The target was an archaeal type II toxin-antitoxin system RelE/ParE family toxin.

Target sequence: MTDFEVEYSEESLFQLRGLEVPVAKRIIRKIESTRSDPHRFFVRLVGRTEYKLRVGDYRVIADIEENRRVIVVRSLGHRKNVYK

Starting minibinder: EDEFDELLKAVNQPTSTFTLLGFTVSIKSDNIDSKNSNFTDRVSKSSEDLYYVLIFILEFFQILKKYGFKKLSRKAKRAIRRALRRLRRRLRQ

Backbone model:
């Protein structure tokens, strides 16, 4: 069983650049740690197809593509800004 | 220089996988001018350095959007070389 790969959308990269470096690195490390079994960490959003990962006060929104075994990071940011 | 040539080849192909300073990077070339542009980053090295690689990839695509991707201008090539040089410096520290 191979780890999932991670893809970042342009939007998510722009959002990472907007964070303080230590925060962005922490988010990246957390995402990397989920690759072996992303469903243990990502929770599907109610009424949606996307998944959410918690990293402290921050949230990561992603698609999980099982056929390609890829986590597609769509957006990320502070919890108050991500789902509205 | 070899990394620069690889980046130029990747832009001109629909799908490309190449090595960037020890990182394996996959890029899908659909429409760089589109808001729906996607790119793939698959990295086999330390997550500590991944941040700098990801920021470089963002800068790279911003340069391509500004100057166009076909027959890159001297300004675009210079900007890409500067960004690549910065990345090398950050990864070696």
């Amino acid at each position: 069983m191979t780890d999932f790969e991670v893809e970042y959308s342009e939007e998510s990269l722009f959002q990472l650049r907007g964070l303080e470096v230590p925060v962005a690195k922490r988010i990246i490390r957390k995402i990397e740690s989920t690759r072996s079994d992303p469903h243990r960490f990502f929770v599907r959003l109610v009424g949606r197809t996307e998944y959410k990962l918690r990293v402290g006060d921050y949230r990561v929104i992603a698609d999980i593509e099982e056929n390609r075994r890829v986590i597609v990071v769509r957006s990320l940011g502070h919890r108050k800004n991500v789902y509205k | 220089e070899d990394e620069f040539d690889e980046l130029l080849k990747a832009v001109n192909q629909p799908t490309s996988t190449f090595t960037l300073l020890g990182f394996t990077v996959s890029i899908k070339s659909d429409n760089i001018d589109s808001k729906n542009s996607n790119f793939t980053d698959r990295v086999s090295k330390s997550s500590e350095d991944l941040y700098y690689v990801l920021i470089f990839i963002l800068e790279f695509f911003q340069i391509l959007k500004k100057y166009g991707f076909k027959k890159l201008s001297r300004k675009a090539k210079r900007a890409i070389r500067r960004a690549l040089r910065r990345l090398r410096r950050r990864l070696r520290q």

Every structure and binding outcome here was a prediction from a modelled interface, not a measurement.

The first candidate carried S37->A, D41->V and L58->D. Binder S37 and D41 had only grazed the target, while L58 lay against target L13, F14 and R17. Together the replacements strengthened predicted binding, and this became the parent. V41 made a backbone hydrogen bond with target Y8 and touched L13, and D58 formed a salt bridge with target R17. Strand pairing and charge matching may both have helped.

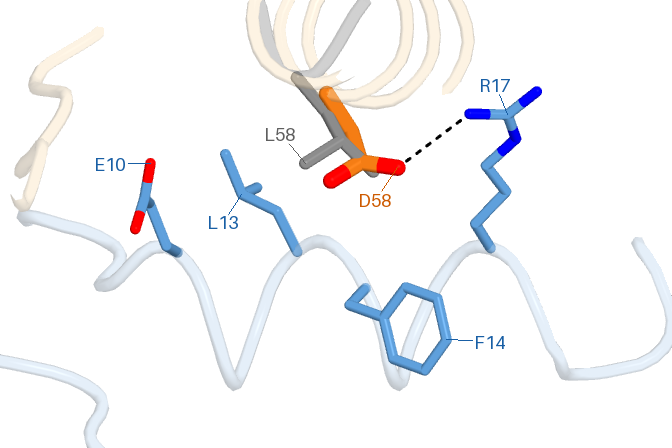
L58->D with target E10, L13, F14 and R17, showing the old side chain gray, the new orange and target residues blue. Throughout, dashed lines are the polar contacts of just the one model drawn; only those that persist from model to model count as bonds in the text.

Next came V41->M, S46->K and Y52->W. V41 had paired with target Y8, while S46 and Y52 hydrogen-bonded to target E32 and K25, respectively. The target was predicted to be bound far worse than by the parent. M41 kept the pairing, but both side-chain bonds disappeared, perhaps contributing to the loss.

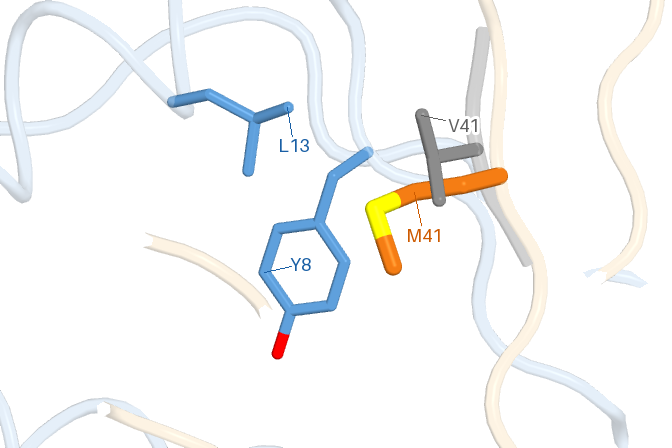
V41->M beside target Y8 and L13.

L50->M and Y51->R changed helix residues that had covered target I28 and E32, and target V21, A24, K25 and I28, respectively. This variant was modelled as binding much less tightly. M50 lost target I28, and R51 lost A24 and K25. Arginine probably suited this largely nonpolar patch beside a lysine poorly.

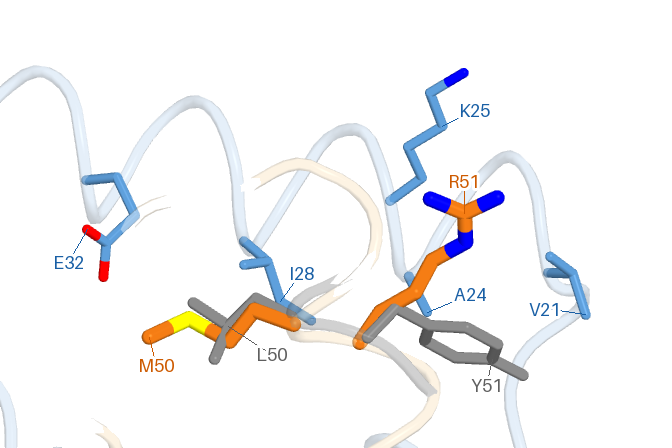
Y51->R and L50->M with target V21, A24, K25, I28 and E32.

Y52->E and I55->Q replaced a hydrogen-bond partner of target K25 and a side chain resting on target L16 and R17. Predicted affinity was roughly maintained, and the parent stayed. Both new residues only brushed the target, suggesting that neither original contact was essential.

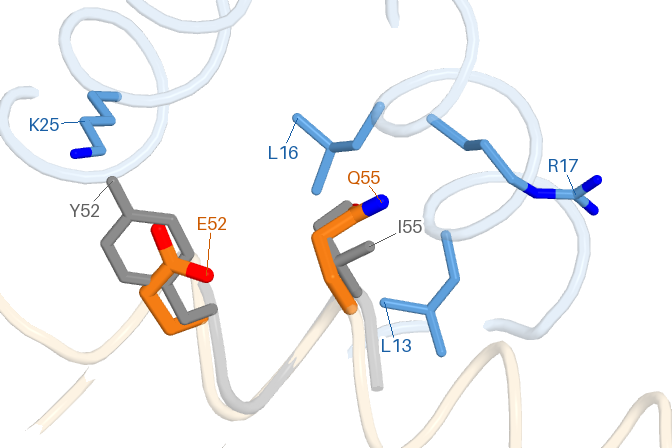
I55->Q and Y52->E with target L13, L16, R17 and K25.

Another candidate combined N38->R, F39->H and L54->M. N38 had grazed target E10, F39 had bonded to its backbone, and L54 had sat among target Y8, L13 and I28. The set weakened predicted binding. H39 added a hydrogen bond to target E10 and M54 kept the same neighbours, so the contacts did not explain the decline.

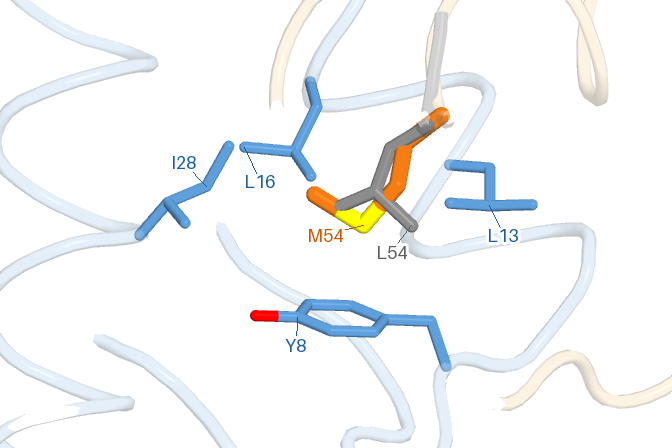
L54->M among target Y8, L13, L16 and I28.

Y51->F and D58->P altered the ring lying on target V21, A24, K25 and I28 and the acid paired with target R17. The target was expected to be held less well. F51 kept its neighbours, but P58 lost the salt bridge, and proline may also have strained the binder's helix.

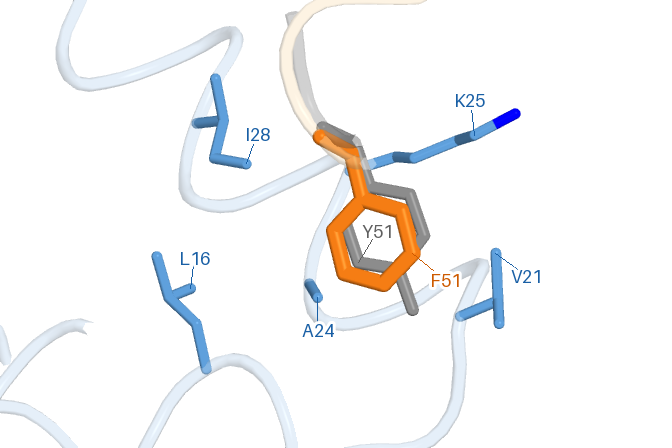
Y51->F with target L16, V21, A24, K25 and I28.

L54->Y and E59->R followed, where L54 had contacted target Y8, L13 and I28, and E59 had leaned on target R17. This variant was predicted to bind about as tightly as the parent and was not kept. Y54 preserved the packing while R59 made no lasting contact, so the site apparently had room for tyrosine.

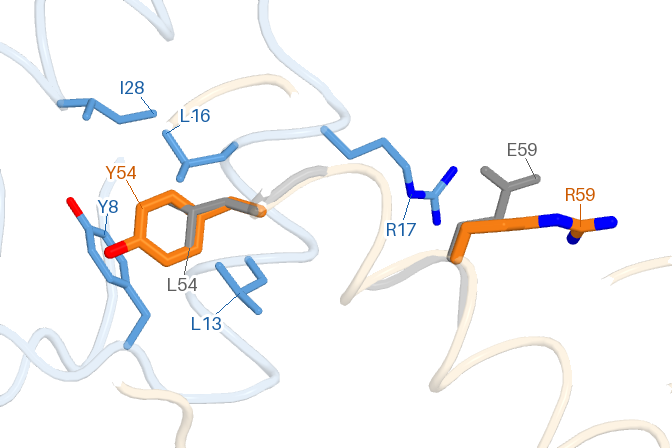
L54->Y and E59->R with target Y8, L13, L16, R17 and I28.

L54->W and K65->L changed that same leucine and a lysine salt-bridged to target E10. Computed affinity decreased sharply. W54 still met target Y8, L13 and I28, and binder E59 gained a bridge to target R17, but the E10 bridge was gone. The lost charge pair, tryptophan's bulk or both could have been responsible.

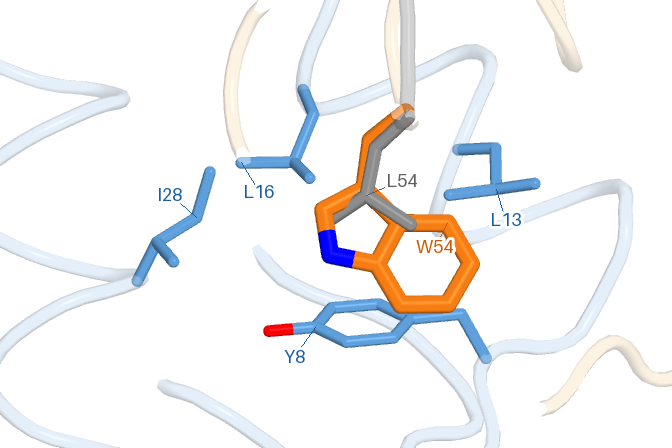
L54->W among target Y8, L13, L16 and I28.

I57->L and F69->I involved one residue that had skimmed target L13 and another without steady target contact. The pair strengthened predicted binding and was carried forward in the new parent. Neither residue gained contacts, but binder D58 now touched target F14 and hydrogen-bonded to its backbone, suggesting an indirect adjustment of the helix.

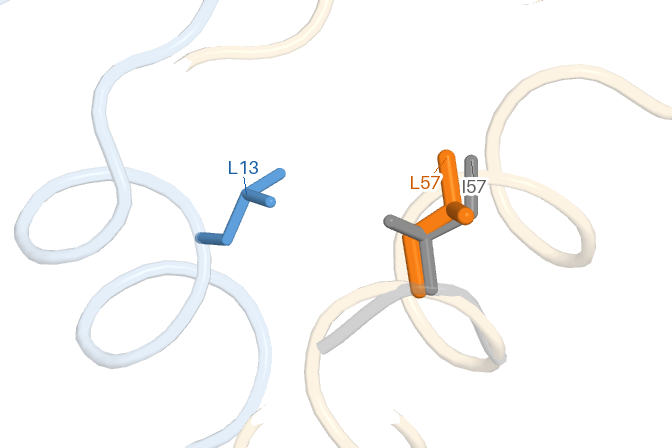
I57->L near target L13.

Then came L54->A, I55->V and E59->G, at positions that had together covered target Y8, L13, L16, R17 and I28. The target was predicted to be bound far worse than by the new parent. A54 and G59 scarcely reached it, V55 retained only target R17, and bonds from the binder's strand to target E7 and E10 were lost. The smaller side chains probably left the interface underfilled.

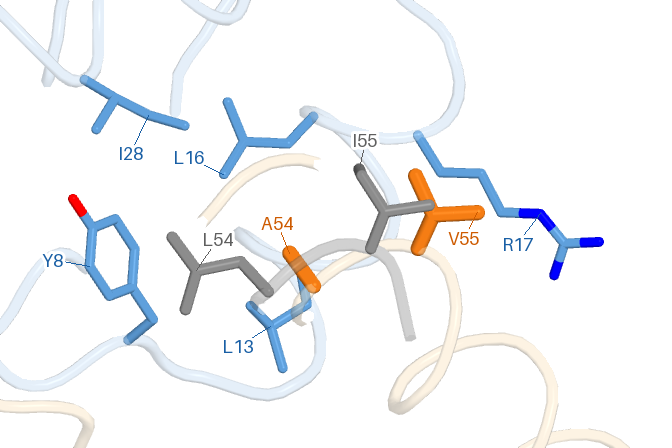
L54->A and I55->V with target Y8, L13, L16, R17 and I28.

R42->P, E48->D and Y51->F changed the salt-bridge partners of target E7 and R29 and the ring beside target V21. This variant bound much less tightly in the prediction. D48 kept its bridge and F51 its packing, but P42 lost contact and the binder shifted into a different strand register. Proline, lacking a backbone NH, plausibly disturbed the strand.

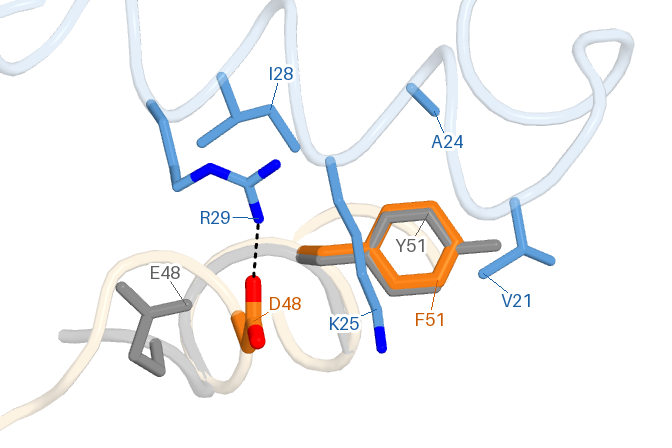
Y51->F and E48->D with target V21, A24, K25, I28 and R29.

F39->N and E59->W replaced residues that had bonded through the backbone to target E10 and rested on target R17, respectively. Predicted affinity decreased. N39 added contacts with target E10 and W59 still touched R17, leaving no clear explanation at the interface.

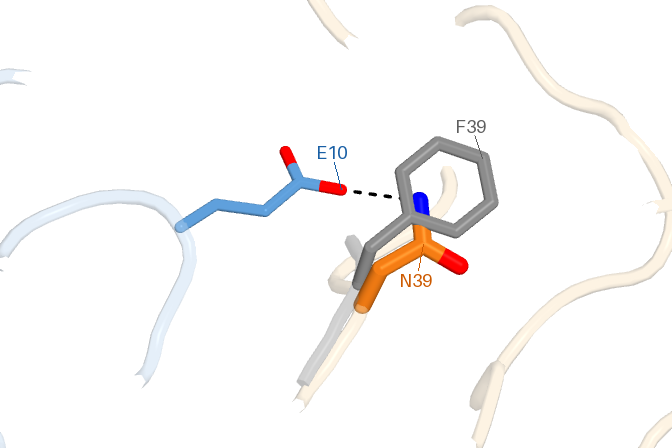
F39->N beside target E10.

The next candidate carried E1->D, N38->I and I55->M. Of the old residues, only I55 had made substantial contact, with target L16 and R17. The set left predicted binding essentially unchanged and was not adopted. M55 added target L13 and a backbone hydrogen bond to R17, perhaps offset by lost packing from binder D58 and E59.

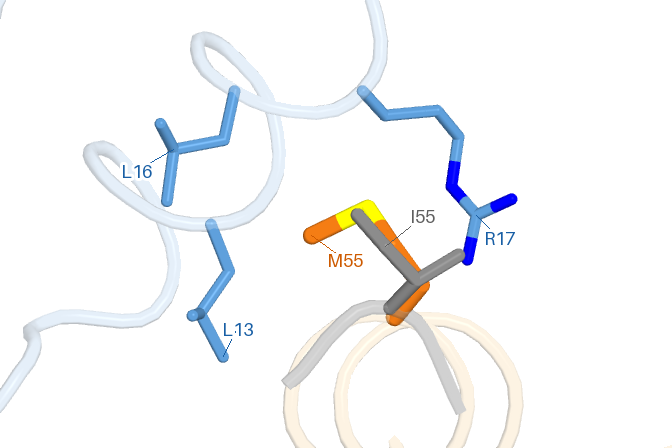
I55->M with target L13, L16 and R17.

V43->F and L50->Y enlarged a residue that had grazed target V6 and one that had covered target I28 and E32. The target was expected to be bound far worse. F43 paired with the backbone of target V6, and Y50 hydrogen-bonded to target Y8 and E32, but binder S46 and Y52 lost their hydrogen bonds. The rings may have crowded their surroundings.

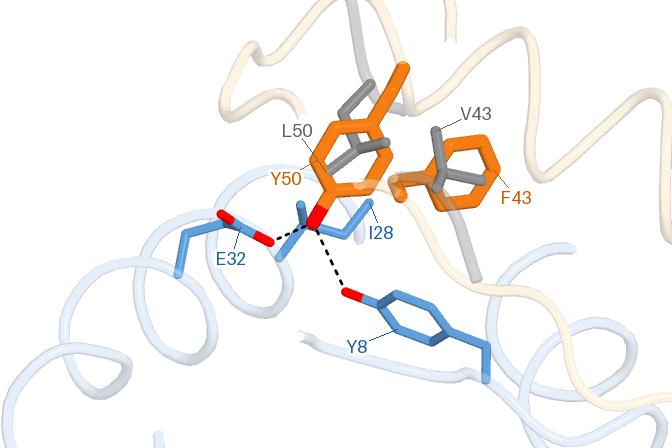
L50->Y and V43->F with target Y8, I28 and E32.

I27->T, Y51->F and I55->L came together. I27 had made no steady contact, Y51 had covered the patch around target A24, and I55 had met target L16 and R17. This variant was computed to bind much less tightly. F51 kept its neighbours and L55 lost target L16. Since glutamine had been tolerated at binder position 55, the missing tyrosine hydroxyl or an internal effect of T27 may have mattered.

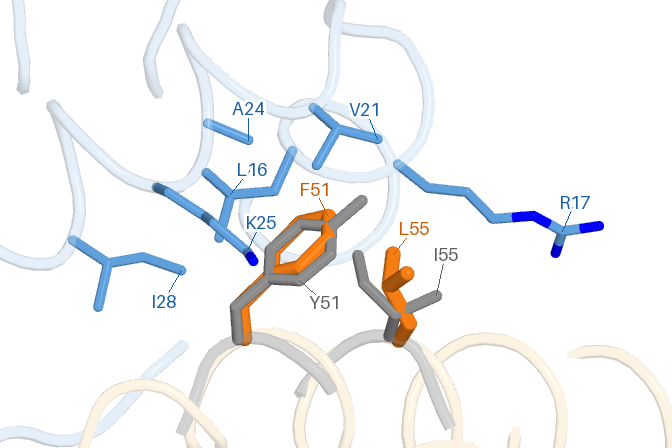
Y51->F and I55->L with target L16, R17, V21, A24, K25 and I28.

A37->Y and V41->F changed a residue skimming target E10 and one contacting target Y8 and L13. Modelled affinity decreased. F41 kept its contacts, but Y37 made none, binder F39 lost a hydrogen bond to target E10, and binder F61 left target L13. Added bulk possibly displaced these neighbours.

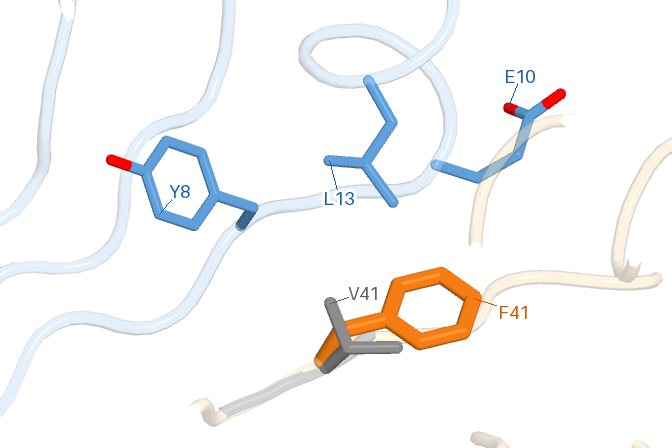
V41->F with target Y8, E10 and L13.

L54->V and Q62->F replaced the leucine against target Y8, L13 and I28 and a glutamine lightly touching target E10, F14 and R17. The pair greatly weakened predicted binding. No reliable arrangement of the complex emerged, so there were no contacts to interpret.

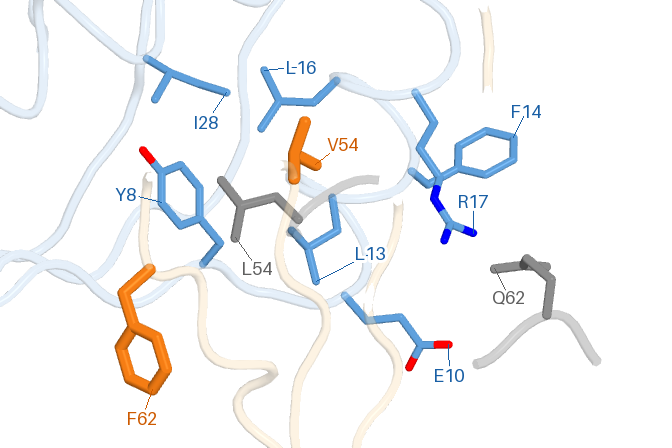
L54->V and Q62->F with target Y8, E10, L13, F14, L16, R17 and I28.

Q62->H and K65->L changed that glutamine and the lysine paired with target E10. The target was predicted to be bound worse than by the parent. H62 had no stable contact and L65 only brushed target E10, again suggesting that the salt bridge mattered.

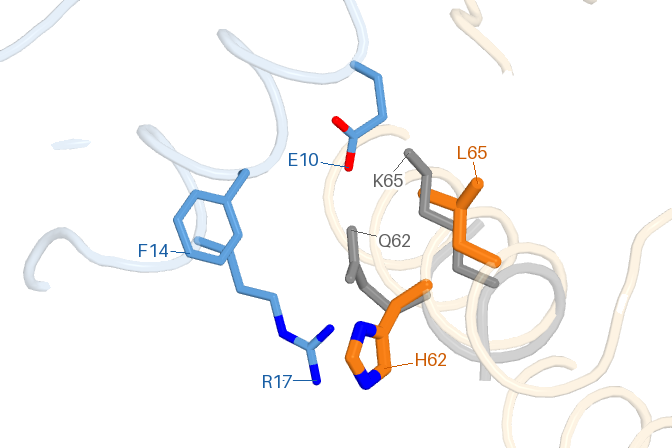
Q62->H and K65->L with target E10, F14 and R17.

The best design carried S37->A, D41->V, I57->L, L58->D and F69->I. It was predicted to bind far better than the start, with a confidently modelled interface.

Final sequence: EDEFDELLKAVNQPTSTFTLLGFTVSIKSDNIDSKNANFTVRVSKSSEDLYYVLIFLDEFFQILKKYGIKKLSRKAKRAIRRALRRLRRRLRQ

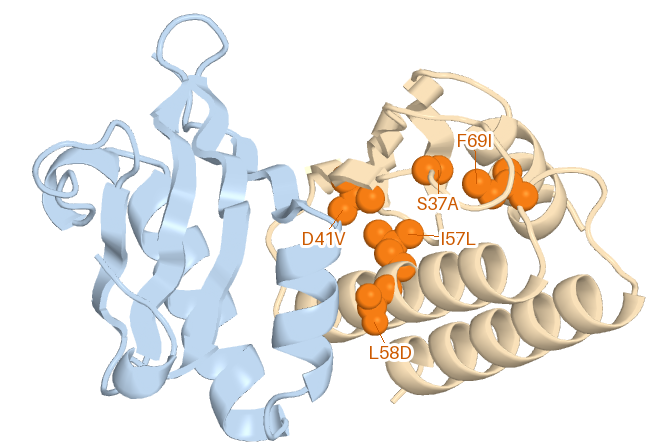
The final complex, with the target pale blue, the binder pale orange and side chains differing from the start as orange spheres.

The predictions favored a binder strand pairing through F39 and V41 with the backbone of target E10 and Y8, beside a helix laying L50, Y51 and L54 across the largely hydrophobic surface around target L13, V21 and I28. The preferred binder side chains were compact valine at 41, leucine at 50, tyrosine at 51 and leucine at 54, where tyrosine was also tolerated. Around them, binder R42, E48, D58 and K65 complemented the charges of target E7, R29, R17 and E10, and binder S46 hydrogen-bonded to target E32. Binder positions 52, 55 and 59 accepted some variation.

The predictions disfavored candidates with proline in the strand or helix, larger residues at 41 or 50, small residues, methionine or tryptophan at 54, or loss of Y51 or K65, and extra contacts alone did not ensure improvement. Because no replacement was tested by itself, each of these preferences remained an inference.